The target is the flavin prenyltransferase UbiX from the Terrabacteria group, an enzyme that makes a prenylated flavin cofactor.

Target sequence: MPESSVRPRRIVVGVSGASGAALGLECLKCLRQAGAESALVVTRGGEITIEQELGMTLDEFATHADVVYDNKNIGAAIASGTYPVDGMIVAPCSMKTLAGIASGYSDNLLLRAADVQMKEQRRLVLMVRETPFSAIHVDNMARLARVPGVMLMPPMLTFYNGPATLDDAVHHIAAKALEAVGVSCANYKRWS

Starting minibinder, 84 residues: SNVLDDIFENVSDRAAQYDKNDPKVTLIAAFAIFQEQDSDDDWDVIVMVVYEDKATGLWGVDYYVFNVLIDENGDFNVKLLGKN

Predicted structure:
């Protein structure tokens, strides 16, 4: 049996408790369409927003992922830098999750996996929620923006006359995040 | 790369001037948060500008998107694509 089979790209998708669960769902759908493997981790807050915003159970949401990890399982494969992961997207990223990443306080699997991306200098995309911010939120964002490989991506960019619907805007943001972790999404159109 | 650091400094300074000139806000910080390279000489960059609203004392953000073209002399030609 040949050992040289090319593995698909593996992207960790974190979903935390901020408005915008549809962004996480679209990332999972786009990763599957692109032939990339998704590894999903959802916080307790993320589970709540999935149910409230999408009308889905966590189990229904998780059918869109290839692998699902329990956020309490800090010993999972994605907690190790030796496990091959090509990048991570946190969509959406709550201010609580942002603080945990910025401080290196890795008390759950999502936070540990994000820490691993930074340590391994892989791409980490954080879809952070917008205003109003406290000074602490801004300090955390500024500190993370300086870390190699970390990209803060505001959701719902309106710089183009492109999106015809909210669904189009969600797809555009998800496709941008995929491109940032090296996964090409078909119908994605760059800003310029 | 070193060219990216120069791009980020240039666009962050430009973005800060827009909010510095707004009498309703106090500038807190400006820094690049996202970039996309369309070619060796063509970059799009998002700058986050954090401000304090003088009327409320609350902090908010403005996002600026710039295109940066590097010409044959190595000079940056910067165009504001939008603010959000």
């Amino acid at each position: 049996m040949p050992e040289s089979s090319v593995r698909p790209r593996r992207i960790v998708v974190g979903v935390s408790g901020a408005s915008g669960a549809a962004l996480g769902l679209e990332c999972l759908k786009c990763l599957r369409q692109a032939g990339a493997e998704s590894a999903l981790v959802v916080t307790r807050g993320g589970e709540i927003t999935i149910e409230q915003e999408l009308g889905m159970t966590l189990d229904e949401f998780a059918t869109h992922a290839d692998v699902v990890y329990d956020n309490k399982n800090i010993g999972a494969a994605i907690a190790s830098g030796t496990y091959p992961v090509d990048g991570m997207i946190v969509a959406p990223c709550s201010m609580k999750t942002l603080a945990g990443i910025a401080s290196g306080y890795s008390d759950n699997l999502l936070l540990r996996a994000a820490d691993v991306q930074m340590k391994e200098q892989r791409r980490l995309v954080l879809m952070v929620r917008e205003t109003p911010f406290s000074a602490i939120h801004v300090d955390n964002m500024a500190r993370l923006a300086r870390v190699p490989g970390v990209m803060l991506m505001p959701p719902m960019l309106t710089f183009y006359n492109g999106p015809a619907t909210l669904d189009d805007a969600v797809h555009h943001i998800a496709a941008k995040a995929l491109e940032a972790v090296g996964v090409s999404c078909a119908n994605y159109k760059r800003w310029s | 790369s070193n060219v990216l650091d120069d791009i980020f400094e240039n666009v962050s300074d430009r973005a800060a001037q827009y909010d510095k000139n707004d009498p309703k806000v106090t500038l807190i910080a400006a820094f690049a948060i996202f970039q996309e390279q369309d070619s060796d000489d063509d970059w799009d960059v998002i700058v986050m500008v954090v401000y304090e609203d003088k009327a409320t004392g609350l902090w908010g953000v403005d996002y600026y998107v710039f295109n940066v073209l590097i010409d044959e002399n190595g000079d940056f030609n910067v165009k504001l694509l939008g603010k959000n």

The site on the target runs from F133 and a helix bearing V138, M141 and A145, across the strand around L152, to loops carrying F159 and W191. It is largely nonpolar, with charged K176, E179 and R190 toward one end. The binder meets it with a sheet whose first strand pairs with the target's strand. Below, residues numbered above 100 always belong to the target, and the rest to the binder. All structures are model-generated, and effects on binding are predicted from them, not measured.

## Variant 1: D38Y

After D38Y, the predicted affinity for the target is much higher. D38, on the binder's first strand, forms a salt bridge with target R190. Tyrosine gives up that charge pair but still lies against R190 and hydrogen bonds to Y188, while binder F34 gains contact with A180. A broad ring may suit the flat end of the arginine better than a small, easily solvated carboxylate does. D38Y is carried forward.

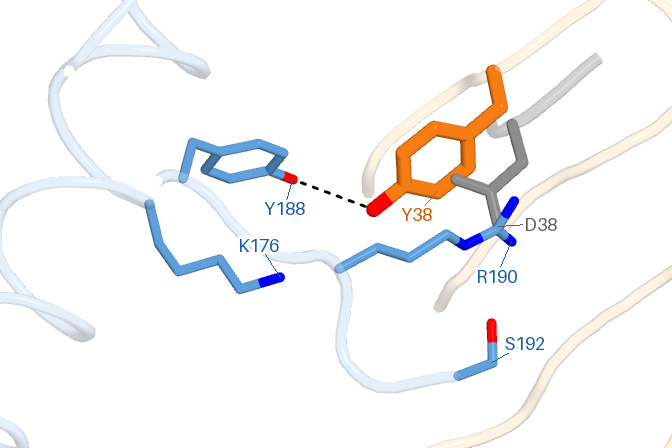
D38Y beside target K176, Y188 and R190, with the old side chain gray, the new one orange and target residues blue. These views use one predicted model apiece and draw its polar contacts as dashes; some don't hold up in repeat predictions, and the text doesn't count them.

## Variant 2: V65L

Predicted engagement of the target intensifies with V65L. On the third strand, valine touches only target W191 in the best design so far, whereas leucine reaches F159 as well. Binder I46 also meets F159, N84 meets L157, and D44 trades its W191 contact for a hydrogen bond to S192. The extra carbon probably fills the space between the aromatic rings more completely. V65L is kept.

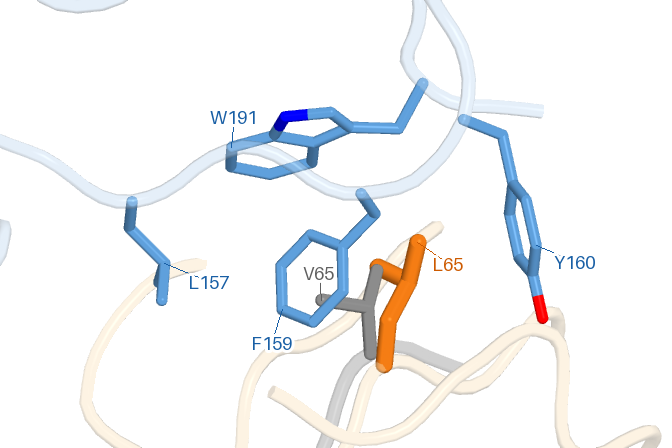
V65L with target L157, F159 and W191.

## Variant 3: L81H

With L81H on the binder, computed affinity roughly matches the best design so far. Leucine and histidine both rest against target S192 from the fourth strand, which suggests that this contact has little need of an aliphatic side chain. L81 stays.

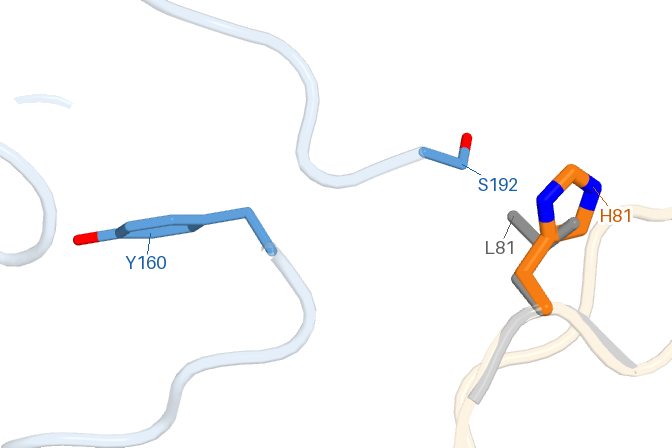
L81H near target Y160 and S192.

## Variant 4: F31W/L81N

After F31W/L81N, the modelled affinity is much lower. F31, on the first strand, sits against M141, A142 and A145 of the target helix, and tryptophan adds V138. N81 gains a hydrogen bond to S192, but binder N84 loses its bond to the T158 backbone. The indole may be too bulky to let the sheet settle, although the cost cannot be assigned to either mutation alone. Both are dropped.

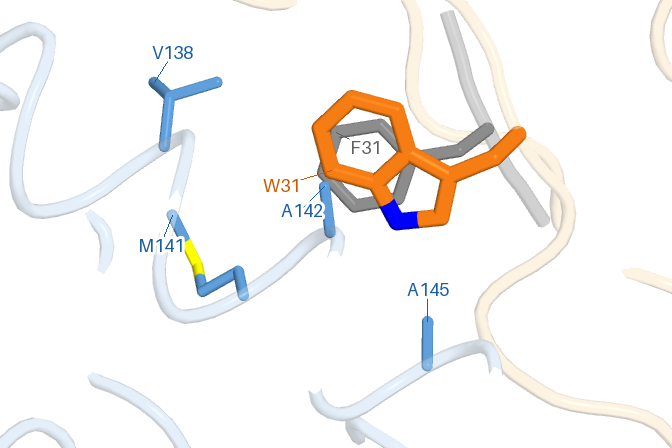
F31W against target V138, M141, A142 and A145.

## Variant 5: E36Q/L65I

Predicted engagement wanes in the E36Q/L65I variant. E36, on the first strand, has a salt bridge to target K176 and a hydrogen bond to Y188, whereas glutamine only grazes that region. I65 retains F159 and W191, but binder D44 and N84 lose their hydrogen bonds to S192 and T158. Weaker contact at position 36 could contribute, as could isoleucine branching closer to the backbone. Neither mutation is kept.

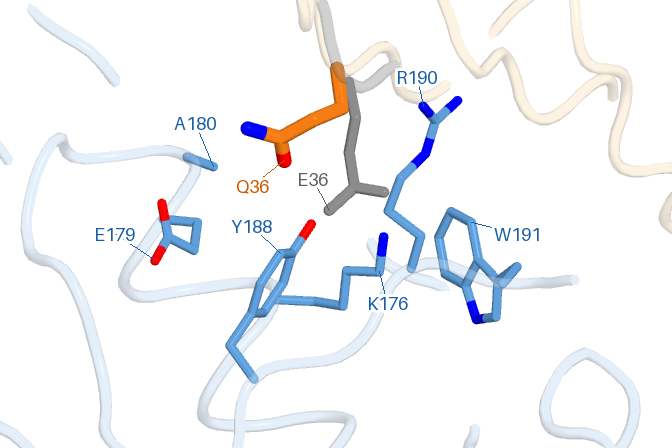
E36Q among target K176, E179, A180 and Y188.

## Variant 6: I33L/N84I

With I33L/N84I, expected affinity falls far below the best design so far. Before the change, I33 pairs its backbone with target L152 and touches P154, while N84 bonds to the T158 backbone. The variant cannot be placed reliably on the target, so its contacts offer no explanation. One possibility is that leucine, which favors strands less than isoleucine does, weakens the pairing. The pair is set aside.

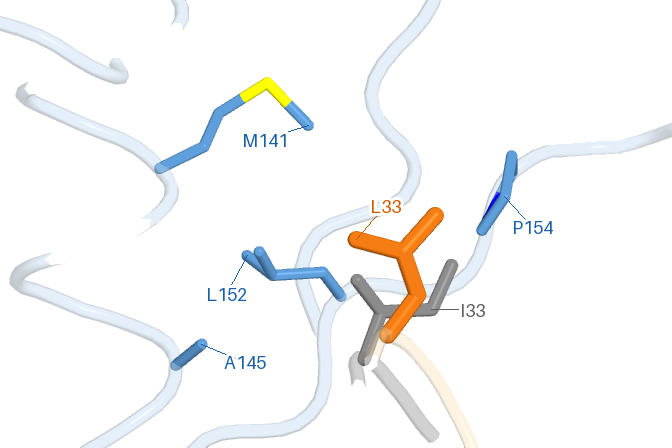
I33L with target M141, A145, L152 and P154.

## Variant 7: F8K/V61A

After F8K/V61A, the predicted affinity is higher. Position 8, in the binder's first helix, goes from no consistent contact to a faint one with target A145. On the third strand, alanine touches F133 as valine did, and binder W59 gains a backbone hydrogen bond with F133. The smaller side chain plausibly lets the backbones approach, though F8K may also contribute. Both are carried forward.

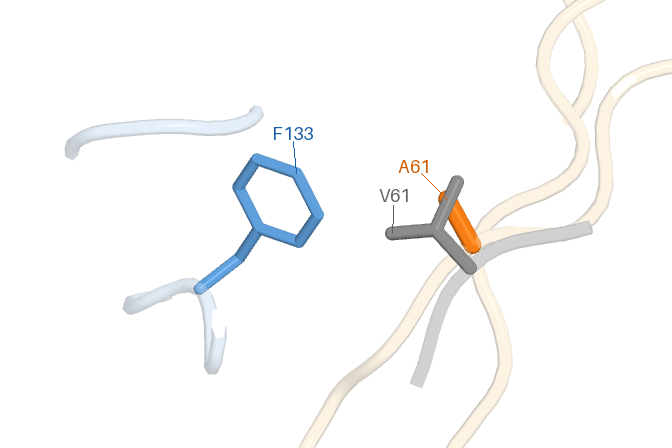
V61A beside target F133.

## Variant 8: F34R

Modelled engagement wanes sharply with F34R. From the first strand, F34 nestles among target M151, M153, K176, A180 and W191. Arginine loses K176 and A180, and nearby binder Q35 and E36 lose their packing against M151 and K176, respectively. A positive charge is probably costly in a mostly nonpolar pocket bordered by a lysine. F34 stays.

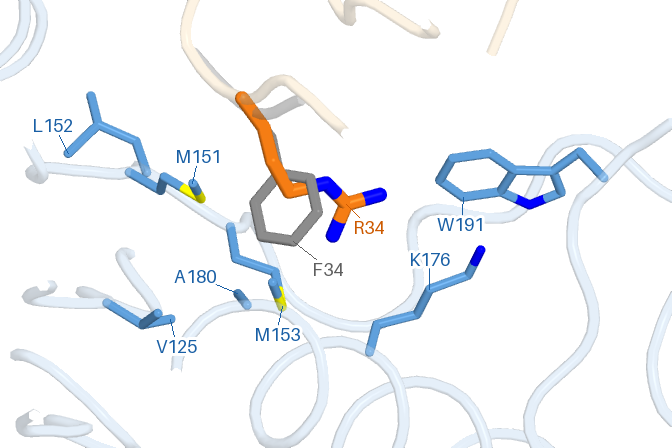
F34R among target M151, M153, K176, A180 and W191.

## Variant 9: A32F/Q35I

With A32F/Q35I, computed affinity decreases greatly relative to the best design so far. Position 32 only brushes target A145 with either side chain, and I35 keeps little of glutamine's contact with M151. Binder E36, I46 and N84 lose packing against K176, F159 and L157, respectively, although Y38 gains a hydrogen bond to K176. Such scattered losses suggest that these first-strand changes shift the whole sheet. Both are dropped.

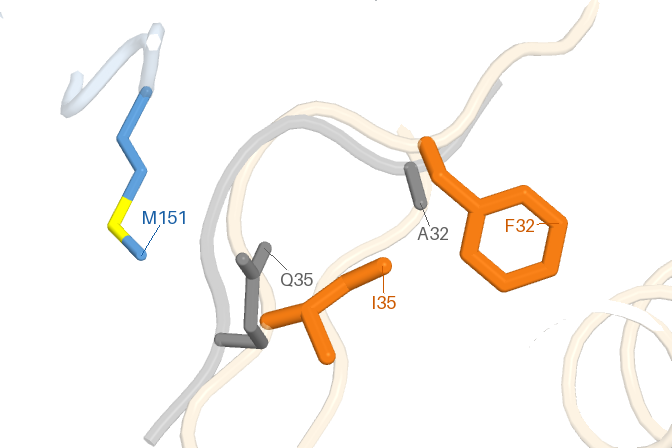
Q35I and A32F with target M151.

## Variant 10: W59L/Y63N

After W59L/Y63N, the expected affinity is lower. L59 preserves the backbone bond to target F133 but no longer covers S134 and V138. N63 retains P154 and loses the tyrosine's contacts with L157 and F159, which binder I46 also loses. Removing both third-strand rings likely leaves nonpolar target surface uncovered. W59 and Y63 remain.

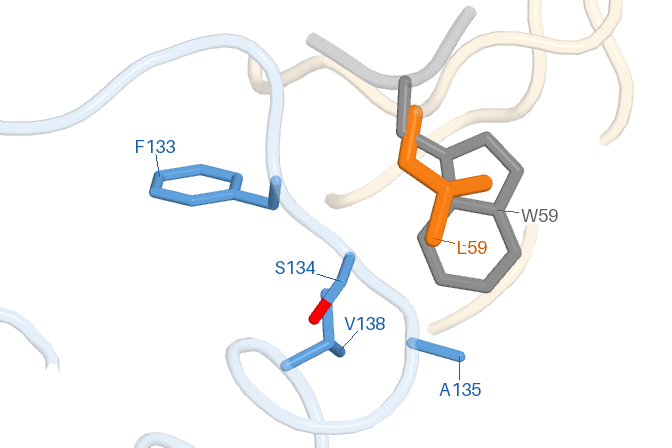
W59L with target F133, S134, A135 and V138.

## Variant 11: E36M

Predicted engagement persists about unchanged with E36M. Methionine forfeits the salt bridge to target K176 and the hydrogen bond to Y188, and lies against E179 and A180 instead. The new packing seems to offset the lost polar bonds, so a negative charge is not essential here. E36 is retained.

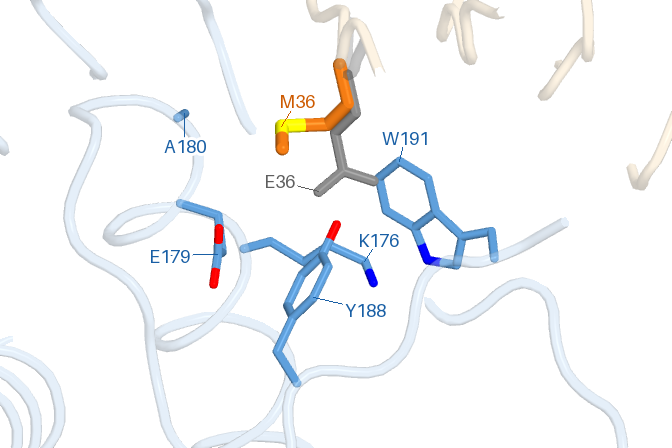
E36M near target K176, E179, A180 and Y188.

## Variant 12: Y38K/Y63M

With Y38K/Y63M, modelled affinity drops far below the best design so far. Lysine hardly reaches target R190, where the tyrosine lay, and binder D42 loses its salt bridge to that arginine. E36 picks up R190 but comes close to the like-charged E179. M63 holds P154 without reaching L157 or F159. Repulsion between K38 and R190 and poorer loop coverage are both plausible causes. Neither mutation is kept.

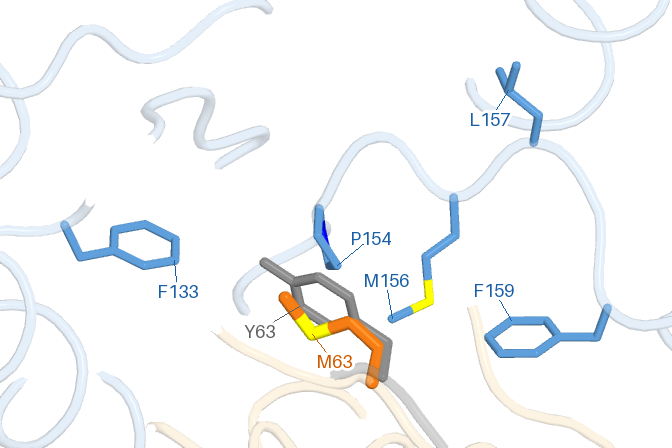
Y63M with target P154, L157 and F159.

## Variant 13: E36R/L65Y

After E36R/L65Y, the predicted affinity is lower. R36 switches the salt bridge from target K176 to E179. Y65 keeps W191, exchanges F159 for P154 and L157, and hydrogen bonds to the M156 backbone. Meanwhile, binder I33, F34 and Q35 lose contact with P154, W191 and M151, respectively. The larger side chains may make their new bonds at the expense of the first strand's fit. Both are set aside.

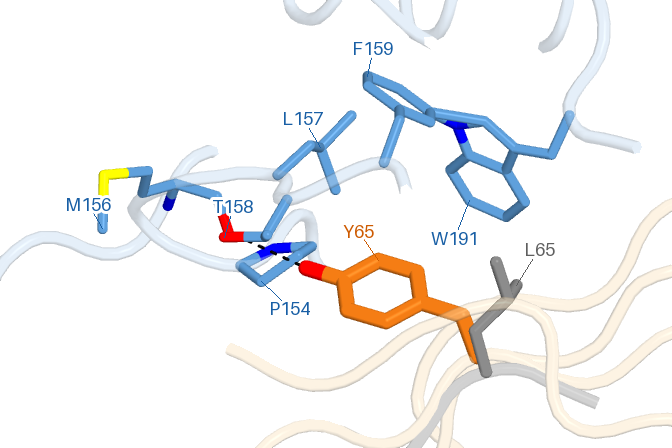
L65Y among target P154, M156, L157, F159 and W191.

## Variant 14: G60L/N84Q

Computed engagement intensifies in the G60L/N84Q variant. G60 merely skims target F133, whereas leucine offers a side chain to P132. At the binder's C-terminus, Q84 keeps the hydrogen bond to the T158 backbone and adds bonds to the backbones of M156 and F159. Glutamine's longer reach and leucine's added packing could each help, but their shares are not separated. Both are carried forward.

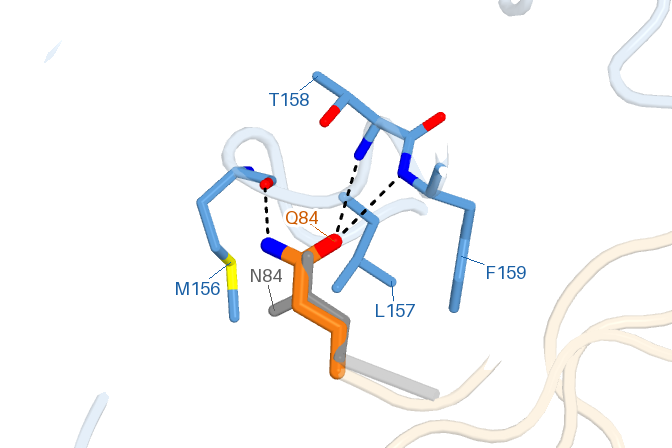
N84Q beside target M156, L157, T158 and F159.

## Variant 15: D44K/M48R

With D44K/M48R, predicted affinity decreases steeply relative to the best design so far. On the second strand, D44 hydrogen bonds to target S192, and M48 lies against F133 and M141. No trustworthy bound arrangement emerges for the variant, so the new contacts are unknown. Burying arginine in a nonpolar patch is a likely cost, and reversing the charge at position 44 may add to it. Both are dropped.

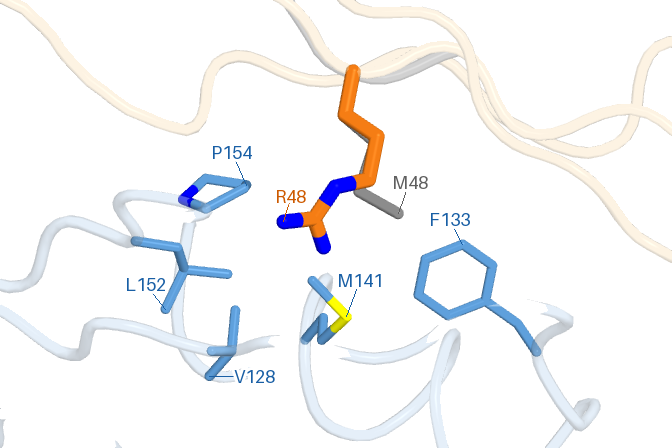
M48R, laid onto the earlier design's pose, with target F133, M141, L152 and P154.

## The resulting design

The best design overall is variant 14, which carries F8K/D38Y/G60L/V61A/V65L/N84Q. Its interface is confidently modelled, and its predicted affinity is far above that of the start.

Final sequence: SNVLDDIKENVSDRAAQYDKNDPKVTLIAAFAIFQEQYSDDDWDVIVMVVYEDKATGLWLADYYLFNVLIDENGDFNVKLLGKQ

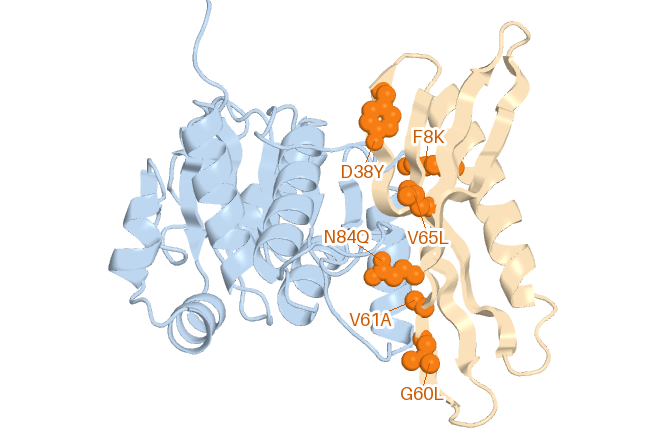
The final complex, with the target pale blue, the binder pale orange and side chains that differ from the start as orange spheres.

## What this target wants

The predictions favor a sheet with backbone bonds from binder I33 to target L152 and from W59 to F133, surrounded by well-fitted nonpolar side chains. F34 fills the pocket by M151 and M153, F31 and M48 cover M141, and I46 and L65 span F159 and W191. Single mutations give the clearest support to phenylalanine at 34, leucine at 65 and tyrosine at 38, against R190.

Paired mutations suggest, less directly, keeping aromatics at 59 and 63, a small residue at 61, leucine at 60 and glutamine at 84 to reach the target's loop backbone. Position 36 accepts glutamate or methionine, and 81 accepts leucine or histidine.

The predictions disfavor arginine at 34 and, on paired evidence, positive charge at 38, 44 or 48 and larger rings at 31, 32 or 65. They also argue against gaining a local contact when it loosens the rest of the sheet's fit.